# Fitting a nanobody to Hsp20

How does a flexible loop get a grip on a surface where greasy side chains, charges and polar backbone lie side by side? Covering the greasy parts is favorable, but every polar group stripped of water needs a new partner. That was the problem posed by this site on the molecular chaperone Hsp20.

The target sequence was: MIRELGRSLGNTVMETVGRAASRVQERRPLPVDLLESEDAFLAVFDAPGATSSDVQVRFDDDAVEVRIDRFRDFYEGFEMLVPGRGLSLDGRVSLPEDAAVDPDEADATLRRNGTLEVRIPKDGDESEMHVEAESTDIEDIEESTETTEDTDAPEA

The starting nanobody was: QVQLQESGGGLVAAGGSLRLSCAASGNTSGLNVMGWYRQAPGKERELVASITYGGSTNYADSVKGRFTISRDNAKNTVYLAMASLKPEDTAVYYCAATKWLLLSDGPPPESWYDYWGQGTQVTVSS

Here is the predicted structure of the unmutated complex.
């Protein structure tokens, strides 16, 4: 009986198929949706099997780029037969040509379901944060805490 | 294409101070992290300090309490104020920057920095 020879050939075939599949996945760009609202663009990438430390996101040349460098977990007592998962994955989506955006205020969220959401605000209103501190504070000062007993007497 | 220009290096006596500057030019939108690395002769390059666009900082243990990193986002310039300098701080100091956005706490790995300055020599004599 040469069961060990047949098993060895079967293992070699499985490993070869696995490595081919992993290369195909690594060459294909991550799927992405691009959405637009009044004040922002949202890029939604597939980010399978990644933790936050595996994911890099950037905005450059009017495009959102994603890079995932993920690792296989170690499973004690198990042997790898089919290494079929790609480990280095990439994605990219270009914004519309005339988009005016503020990439410095961009943020990204990795959802538990493996979805990566990258939000890029549109230009112009993103200095609101220090304008809001000045304008809104005037309103807040008058309304936030002081009992208006000095002034609400008129409803009296 | 981002260009980084360091300045402020030089020779200083032990216990002295220096302030390094690094100005970024070119397509500087989205420079999420800027920082300083240093390389002493015969040693590997090491992180000194990094700062995010939002102001979060990280420091090497060997420089905590002596060095301060700061950033002027309007000028796309990062600074390293170095005080209480020691001879072991002698190195070439490199400015580095990246547009990669951090999703986790802590400094980015060195391999994430896409843009590097030419380096400026800091020599601390005893």
């Amino acid at each position: 009986m040469i069961r060990e020879l047949g098993r060895s050939l079967g293992n070699t075939v499985m490993e070869t198929v696995g490595r081919a599949a992993s290369r195909v996945q690594e060459r294909r760009p991550l799927p992405v949706d691009l959405l637009e609202s009044e004040d922002a663009f949202l890029a939604v990438f597939d980010a399978p099997g990644a933790t936050s430390s595996d994911v890099q996101v950037r905005f450059d040349d009017d495009a959102v780029e994603v890079r995932i460098d993920r690792f296989r977990d170690f499973y004690e007592g198990f042997e790898m037969l089919v290494p079929g998962r790609g480990l280095s994955l990439d994605g990219r989506v270009s914004l519309p040509e005339d988009a005016a955006v503020d990439p410095d205020e961009a943020d990204a969220t990795l959802r538990r379901n493996g979805t990566l959401e990258v939000r890029i605000p549109k230009d112009g209103d993103e200095s609101e944060m220090h304008v809001e501190a000045e304008s809104t504070d005037i309103e807040d000062i008058e309304e936030s805490t002081e009992t208006t007993e000095d002034t609400d007497a008129p409803e009296a | 294409q981002v260009q980084l220009q360091e300045s402020g290096g030089g020779l200083v006596a032990a216990g002295g101070s220096l302030r390094l500057s690094c100005a970024a030019s070119g397509n500087t939108s989205g420079l999420n992290v800027m920082g300083w690395y240093r390389q002493a002769p015969g040693k590997e390059r090491e992180l000194v300090a990094s700062i995010t666009y939002g102001g979060s900082t990280n420091y090497a243990d060997s420089v905590k309490g002596r060095f301060t990193i700061s950033r002027d986002n309007a000028k796309n310039t990062v600074y390293l104020a170095m005080a209480s300098l020691k001879p072991e701080d002698t190195a070439v100091y490199y400015c580095a920057a990246t547009k990669w956005l951090l999703l986790s706490d802590g400094p980015p790995p060195e391999s994430w920095y896409d843009y590097w300055g030419q380096g400026t020599q800091v020599t601390v004599s005893s």

Every complex here was modeled, and every binding outcome was predicted rather than measured. Numbering runs sequentially along each chain, not by an antibody scheme. A script made replacements in the working design, the best nanobody up to that point.

## Trial 1

Two replacements in the binder's CDR3 loop, W to I at position 100 and L to F at position 101, raised predicted affinity. The starting nanobody had no reliable placement. Now I100 rested against target Q56 and R58, while F101 made a backbone hydrogen bond with target V57 and touched V57, A106, D107 and V118. The ring may have helped seat the loop, but neither change was tested alone here. Both were kept.

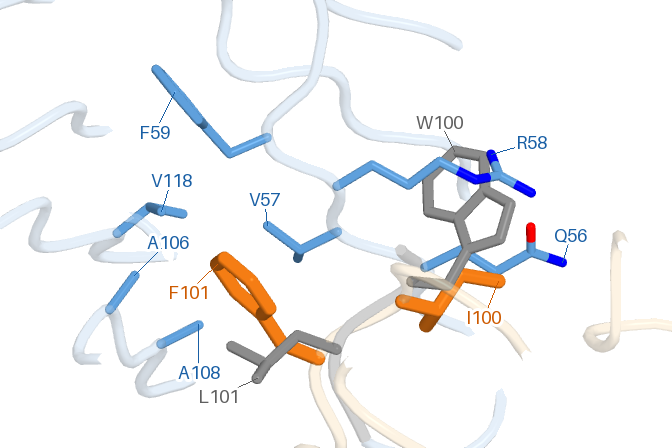
W to I at 100 and L to F at 101 near target Q56, V57 and R58, with old side chains gray, new ones orange and target residues blue. In every panel, a dashed line is a polar contact in that particular model; the text counts only contacts that most of the models share.

## Trial 2

With K to R at position 99 in CDR3, predicted affinity fell sharply. K99 had formed a salt bridge with target D60, and the variant could not be placed with confidence. Arginine preserved the charge, so perhaps its broader tip fitted poorly in this version of the loop. K99 stayed.

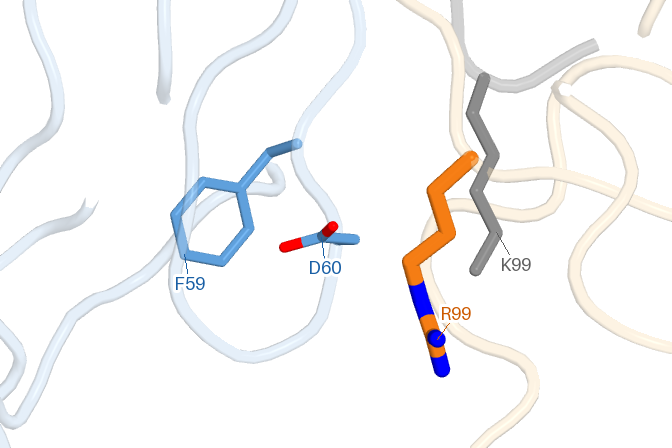
K to R at 99, beside target F59 and D60.

## Trial 3

W to S at position 112, also in CDR3, left predicted affinity about level. Tryptophan had lain against target S53 and Q56, whereas serine found no lasting partner. Binder F101 lost target A106, but binder K99 and L103 gained packing against target D60 and L110, respectively, possibly compensating. The working design was unchanged.

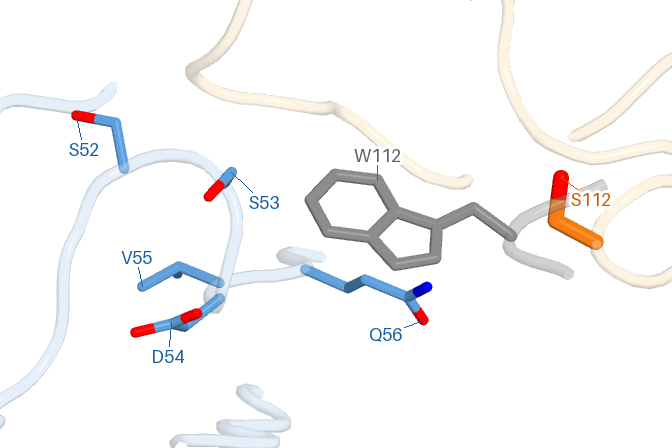
W to S at 112, with target S52 through Q56.

## Trial 4

L to K at position 31 in CDR1, with Y to H at position 53 in CDR2, made little difference in silico. L31 had grazed target D104; K31 packed there and hydrogen-bonded to the backbone of D104 and A106. H53 lost the tyrosine's contact with D104. The nanobody shifted, gaining a salt bridge from K99 to target D61 but losing the backbone bond from F101 to target V57. Gains and losses apparently canceled, and neither replacement was kept.

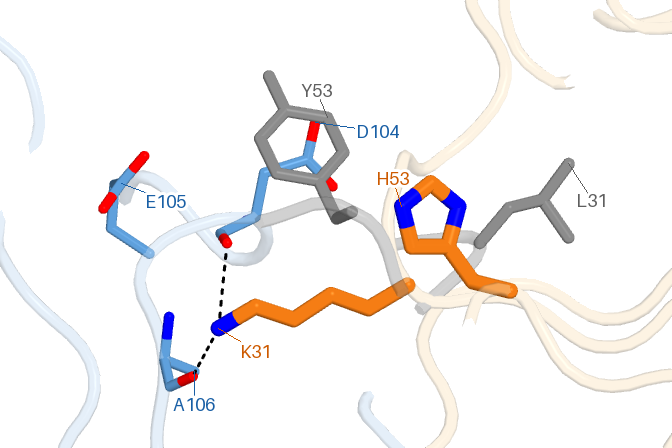
L to K at 31 and Y to H at 53, near target D104, E105 and A106.

## Trial 5

D to Y at position 114 in CDR3 underperformed badly in silico. Aspartate had formed a salt bridge with target R58, which a neutral ring could not reproduce, and no dependable binding arrangement remained. That suggested the charge pair helped locate the loop. D114 stayed.

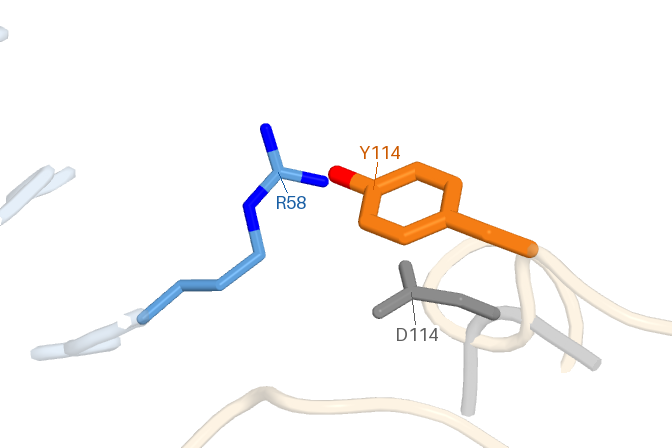
D to Y at 114, beside target R58.

## Trial 6

After L to Y at position 31 and Y to R at position 53, predicted affinity fell steeply. Both old residues had met target D104, the leucine only lightly. Arginine might seem a natural partner for that acid, yet the variant had no convincing placement, leaving no contacts to explain the loss. Both replacements were dropped.

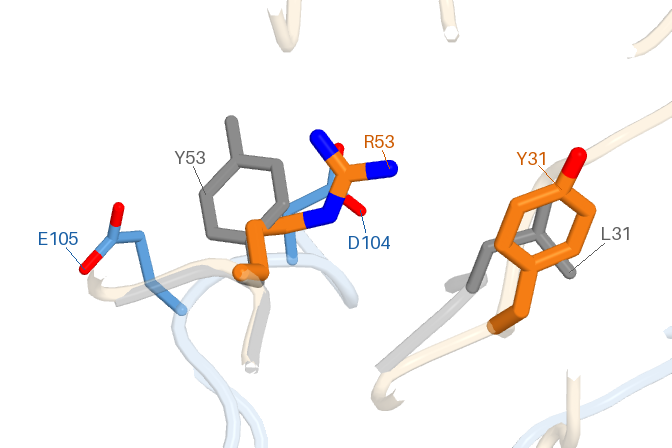
L to Y at 31 and Y to R at 53, overlaid on the earlier design's pose near target D104 and E105.

## Trial 7

D to E at position 114 outperformed the working design in silico. The salt bridge to target R58 persisted, while binder K99 gained packing against target D60 and binder I100 lost contact with R58. Glutamate's extra methylene may have let the charges meet more comfortably. E114 was carried forward.

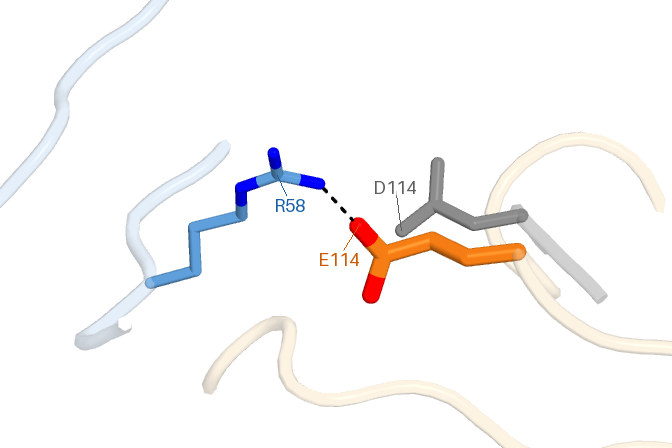
D to E at 114, beside target R58.

## Trial 8

Next came I to W at position 100 and W to S at position 112, and predicted affinity rose. Isoleucine had touched only target Q56; tryptophan spread across Q56, V57, R58, E65, V66 and R67. A broad indole can cover the carbon stems of polar side chains. S112 hydrogen-bonded to target Q56, where W112 had packed. Binder L103 gained a backbone bond with target V55, although F101 lost target A106 and D107.

Serine alone had been neutral in trial 3, which pointed toward W100 or the combination. Both were kept.

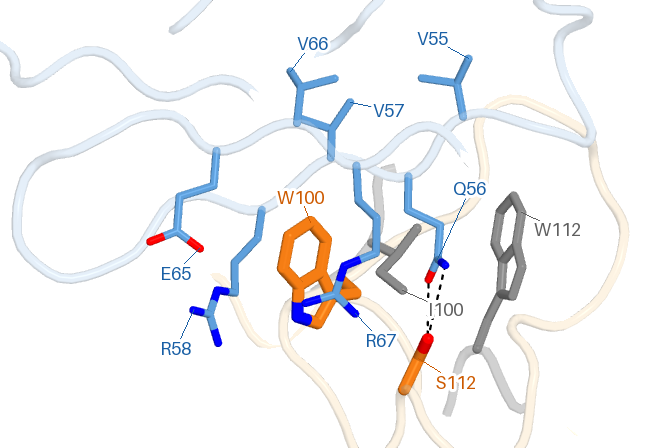
I to W at 100 and W to S at 112, with target V55 through R58 and E65 through R67.

## Trial 9

Y to L at position 53 and L to S at position 103 brought a large fall in predicted affinity. Binder L53 still contacted target D104. In CDR3, L103 had nestled among target S52, V55, V57 and A108; serine hydrogen-bonded to the S52 and V55 backbone but packed only against S52. Lost hydrophobic burial was the likelier cause, though it was not isolated. The pair was discarded.

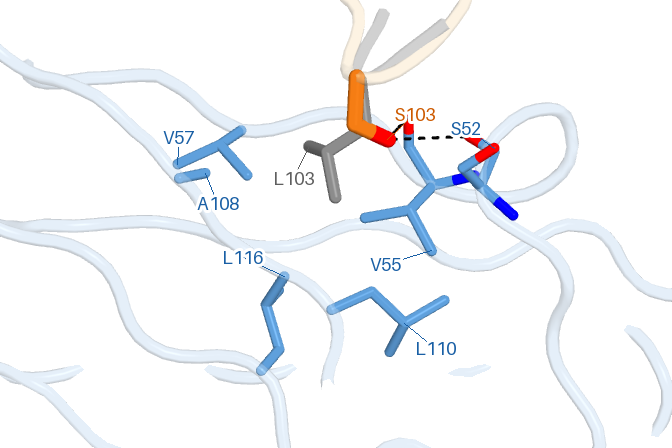
L to S at 103, among target S52, V55, V57 and A108.

## Trial 10

S to F at position 112 underperformed in silico. A hydrogen bond to target Q56 gave way to packing, and binder S104 lost its backbone bond with target S52. The ring's contact apparently did not repay those polar losses, so S112 remained.

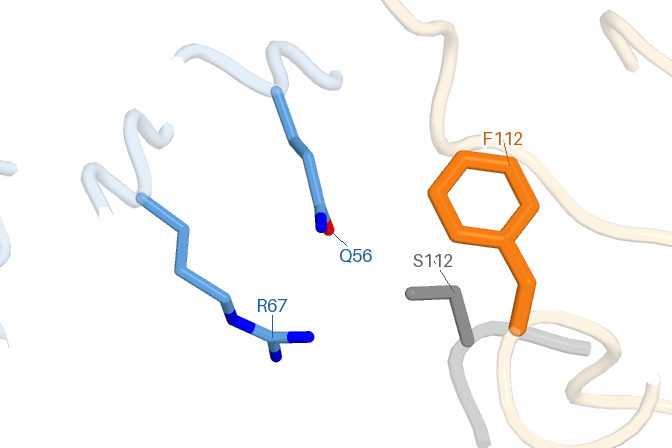
S to F at 112, near target Q56 and R67.

## Trial 11

With W to F at position 100 and F to L at position 101, predicted affinity fell a long way. The smaller ring at 100 no longer reached target E65 and V66. L101 kept the backbone bond with target V57 but lost packing against V57 and A108, and binder S104's backbone bond with target S52 disappeared. Reduced coverage was a plausible cause, though it could not be pinned on either replacement. Neither was kept.

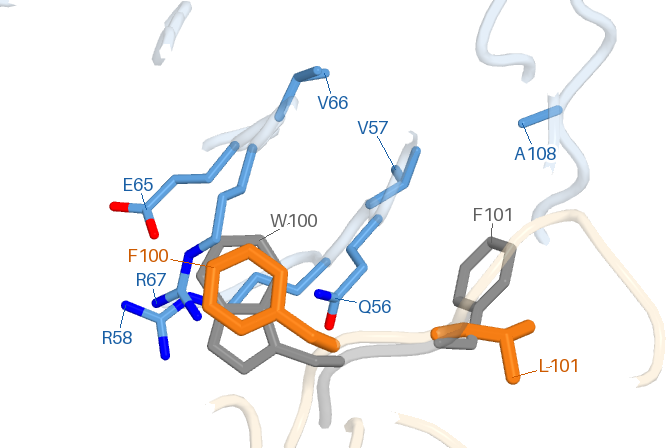
W to F at 100 and F to L at 101, with target V57, E65, V66 and A108.

## Trial 12

K to R at position 99 was tried again, and predicted affinity rose. Lysine had packed against target R58 and D60, forming a salt bridge with the latter. Arginine lost that bridge and lay against R58, close to a like charge. Binder P109 took over from L102 in touching target Q56. These contacts did not readily explain the gain, but the contrast with trial 2 suggested that the surrounding loop mattered. R99 joined the working design.

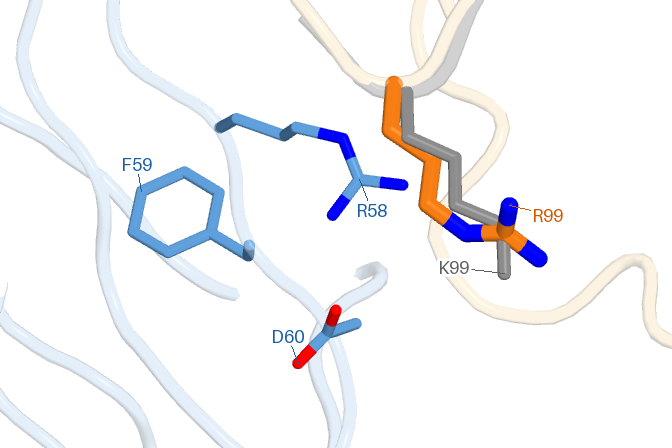
K to R at 99 near target R58, F59 and D60, with the old binder overlaid on the new pose.

## Trial 13

On its own, F to L at position 101 barely moved predicted affinity. Packing against target V57 and F59 vanished, but the backbone bond with V57 held, and binder R99 gained a salt bridge to target D60. This cast suspicion on the loss of W100 in trial 11, although position 99 had since changed. F101 stayed.

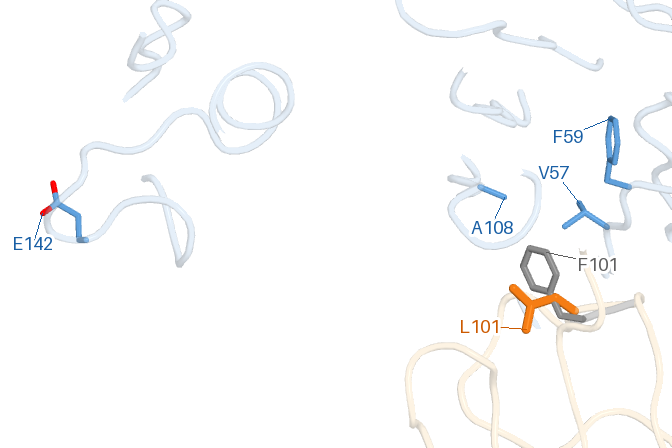
F to L at 101, near target V57, F59 and A108.

## Trial 14

Pairing N to Q at position 32 in CDR1 with F to L at position 101 roughly tied the working design in silico. Asparagine had lacked a stable contact, while the longer glutamine hydrogen-bonded to the backbone of target P103 and D104. L101 behaved as in the previous trial. Neither was adopted.

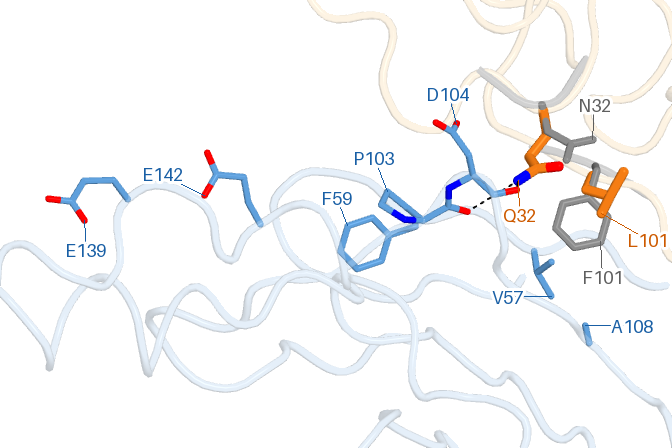
N to Q at 32 and F to L at 101, with target V57, F59, P103 and D104.

## Trial 15

With N to Q at position 32 alone, predicted affinity held steady. Glutamine again reached the backbone of target P103 and D104, and binder N27 gained a hydrogen bond to target D61. Such bonds may merely have replaced bonds to water. N32 remained.

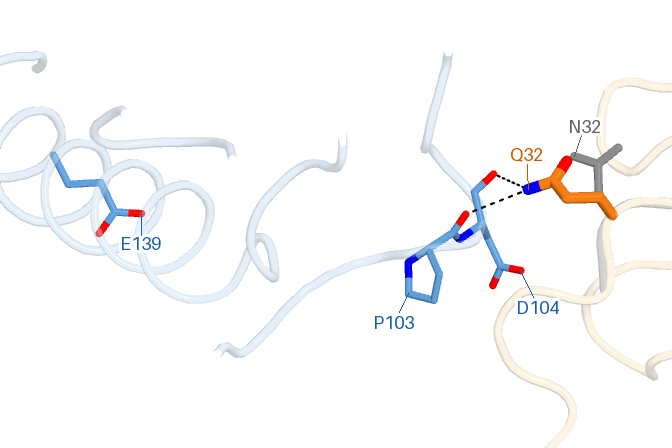
N to Q at 32, near target P103 and D104.

## Trial 16

L to I at position 31 and P to L at position 108 together outperformed the working design in silico. Like leucine, I31 only brushed target D104. In CDR3, L108 settled against target Q56, which proline had scarcely reached, while binder P109 lost that contact. The closer fit at 108 seemed the likelier contributor, though no variant separated the two. Both were kept.

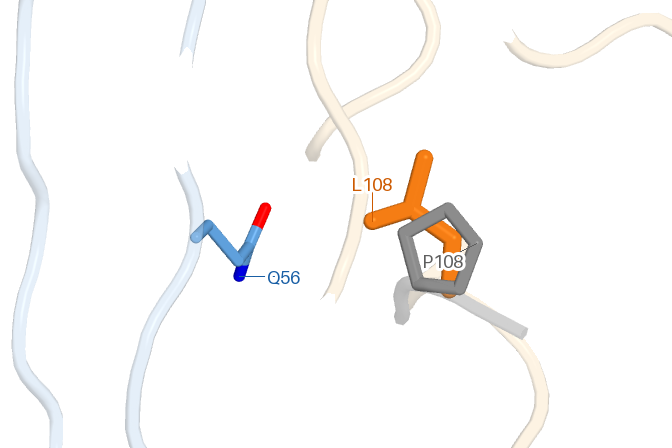
P to L at 108, beside target Q56.

## Trial 17

L to Y at position 103 and S to R at position 104 underperformed by a wide margin in silico. Y103 kept the backbone bond with target V55, reached T109 and L110 and hydrogen-bonded to the latter's backbone, but lost V57. R104 still touched target S52 but gave up serine's backbone bond there and its contact with S53. The bulkier pair may have unseated this stretch of CDR3. Both were rejected.

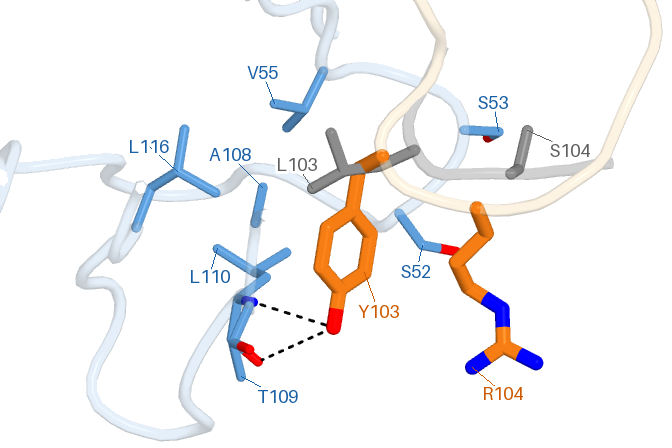
L to Y at 103 and S to R at 104, with target S52, S53, V55 and L110.

## The resulting design and its lessons

The best design came from trial 16, with predicted affinity far above the start. It carried I31, R99, F101, L108, S112 and E114, with the original W100 restored.

Its sequence was: QVQLQESGGGLVAAGGSLRLSCAASGNTSGINVMGWYRQAPGKERELVASITYGGSTNYADSVKGRFTISRDNAKNTVYLAMASLKPEDTAVYYCAATRWFLLSDGPLPESSYEYWGQGTQVTVSS

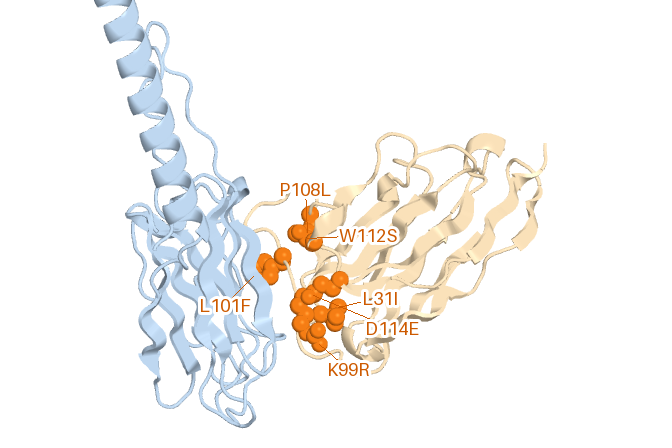
The whole final complex, with the target pale blue, the binder pale orange and side chains that differ from the start as orange spheres.

The predictions favored an interface carried by CDR3, with binder F101, L103 and S104 bonding backbone to backbone with target V57, V55 and S52, respectively. Around those bonds they favored a broad aromatic at binder position 100, a hydrophobic residue at 101, where leucine could match phenylalanine, and leucine at 103 beside a small serine at 104. Target Q56 suited a serine hydrogen bond from position 112 and probably leucine packing from 108. Target R58 called for an acid at 114, preferably glutamate. Arginine at 99 was favored only after the surrounding loop had changed.

The predictions argued against trading the acid at 114 for a ring, putting phenylalanine at 112, or shrinking 100 and 101 together. Paired replacements that made 103 small and polar, enlarged 103 and 104, or placed tyrosine at 31 and arginine at 53 also fared poorly. Extra hydrogen bonds from CDR1 to the loop around target D104 brought no predicted gain.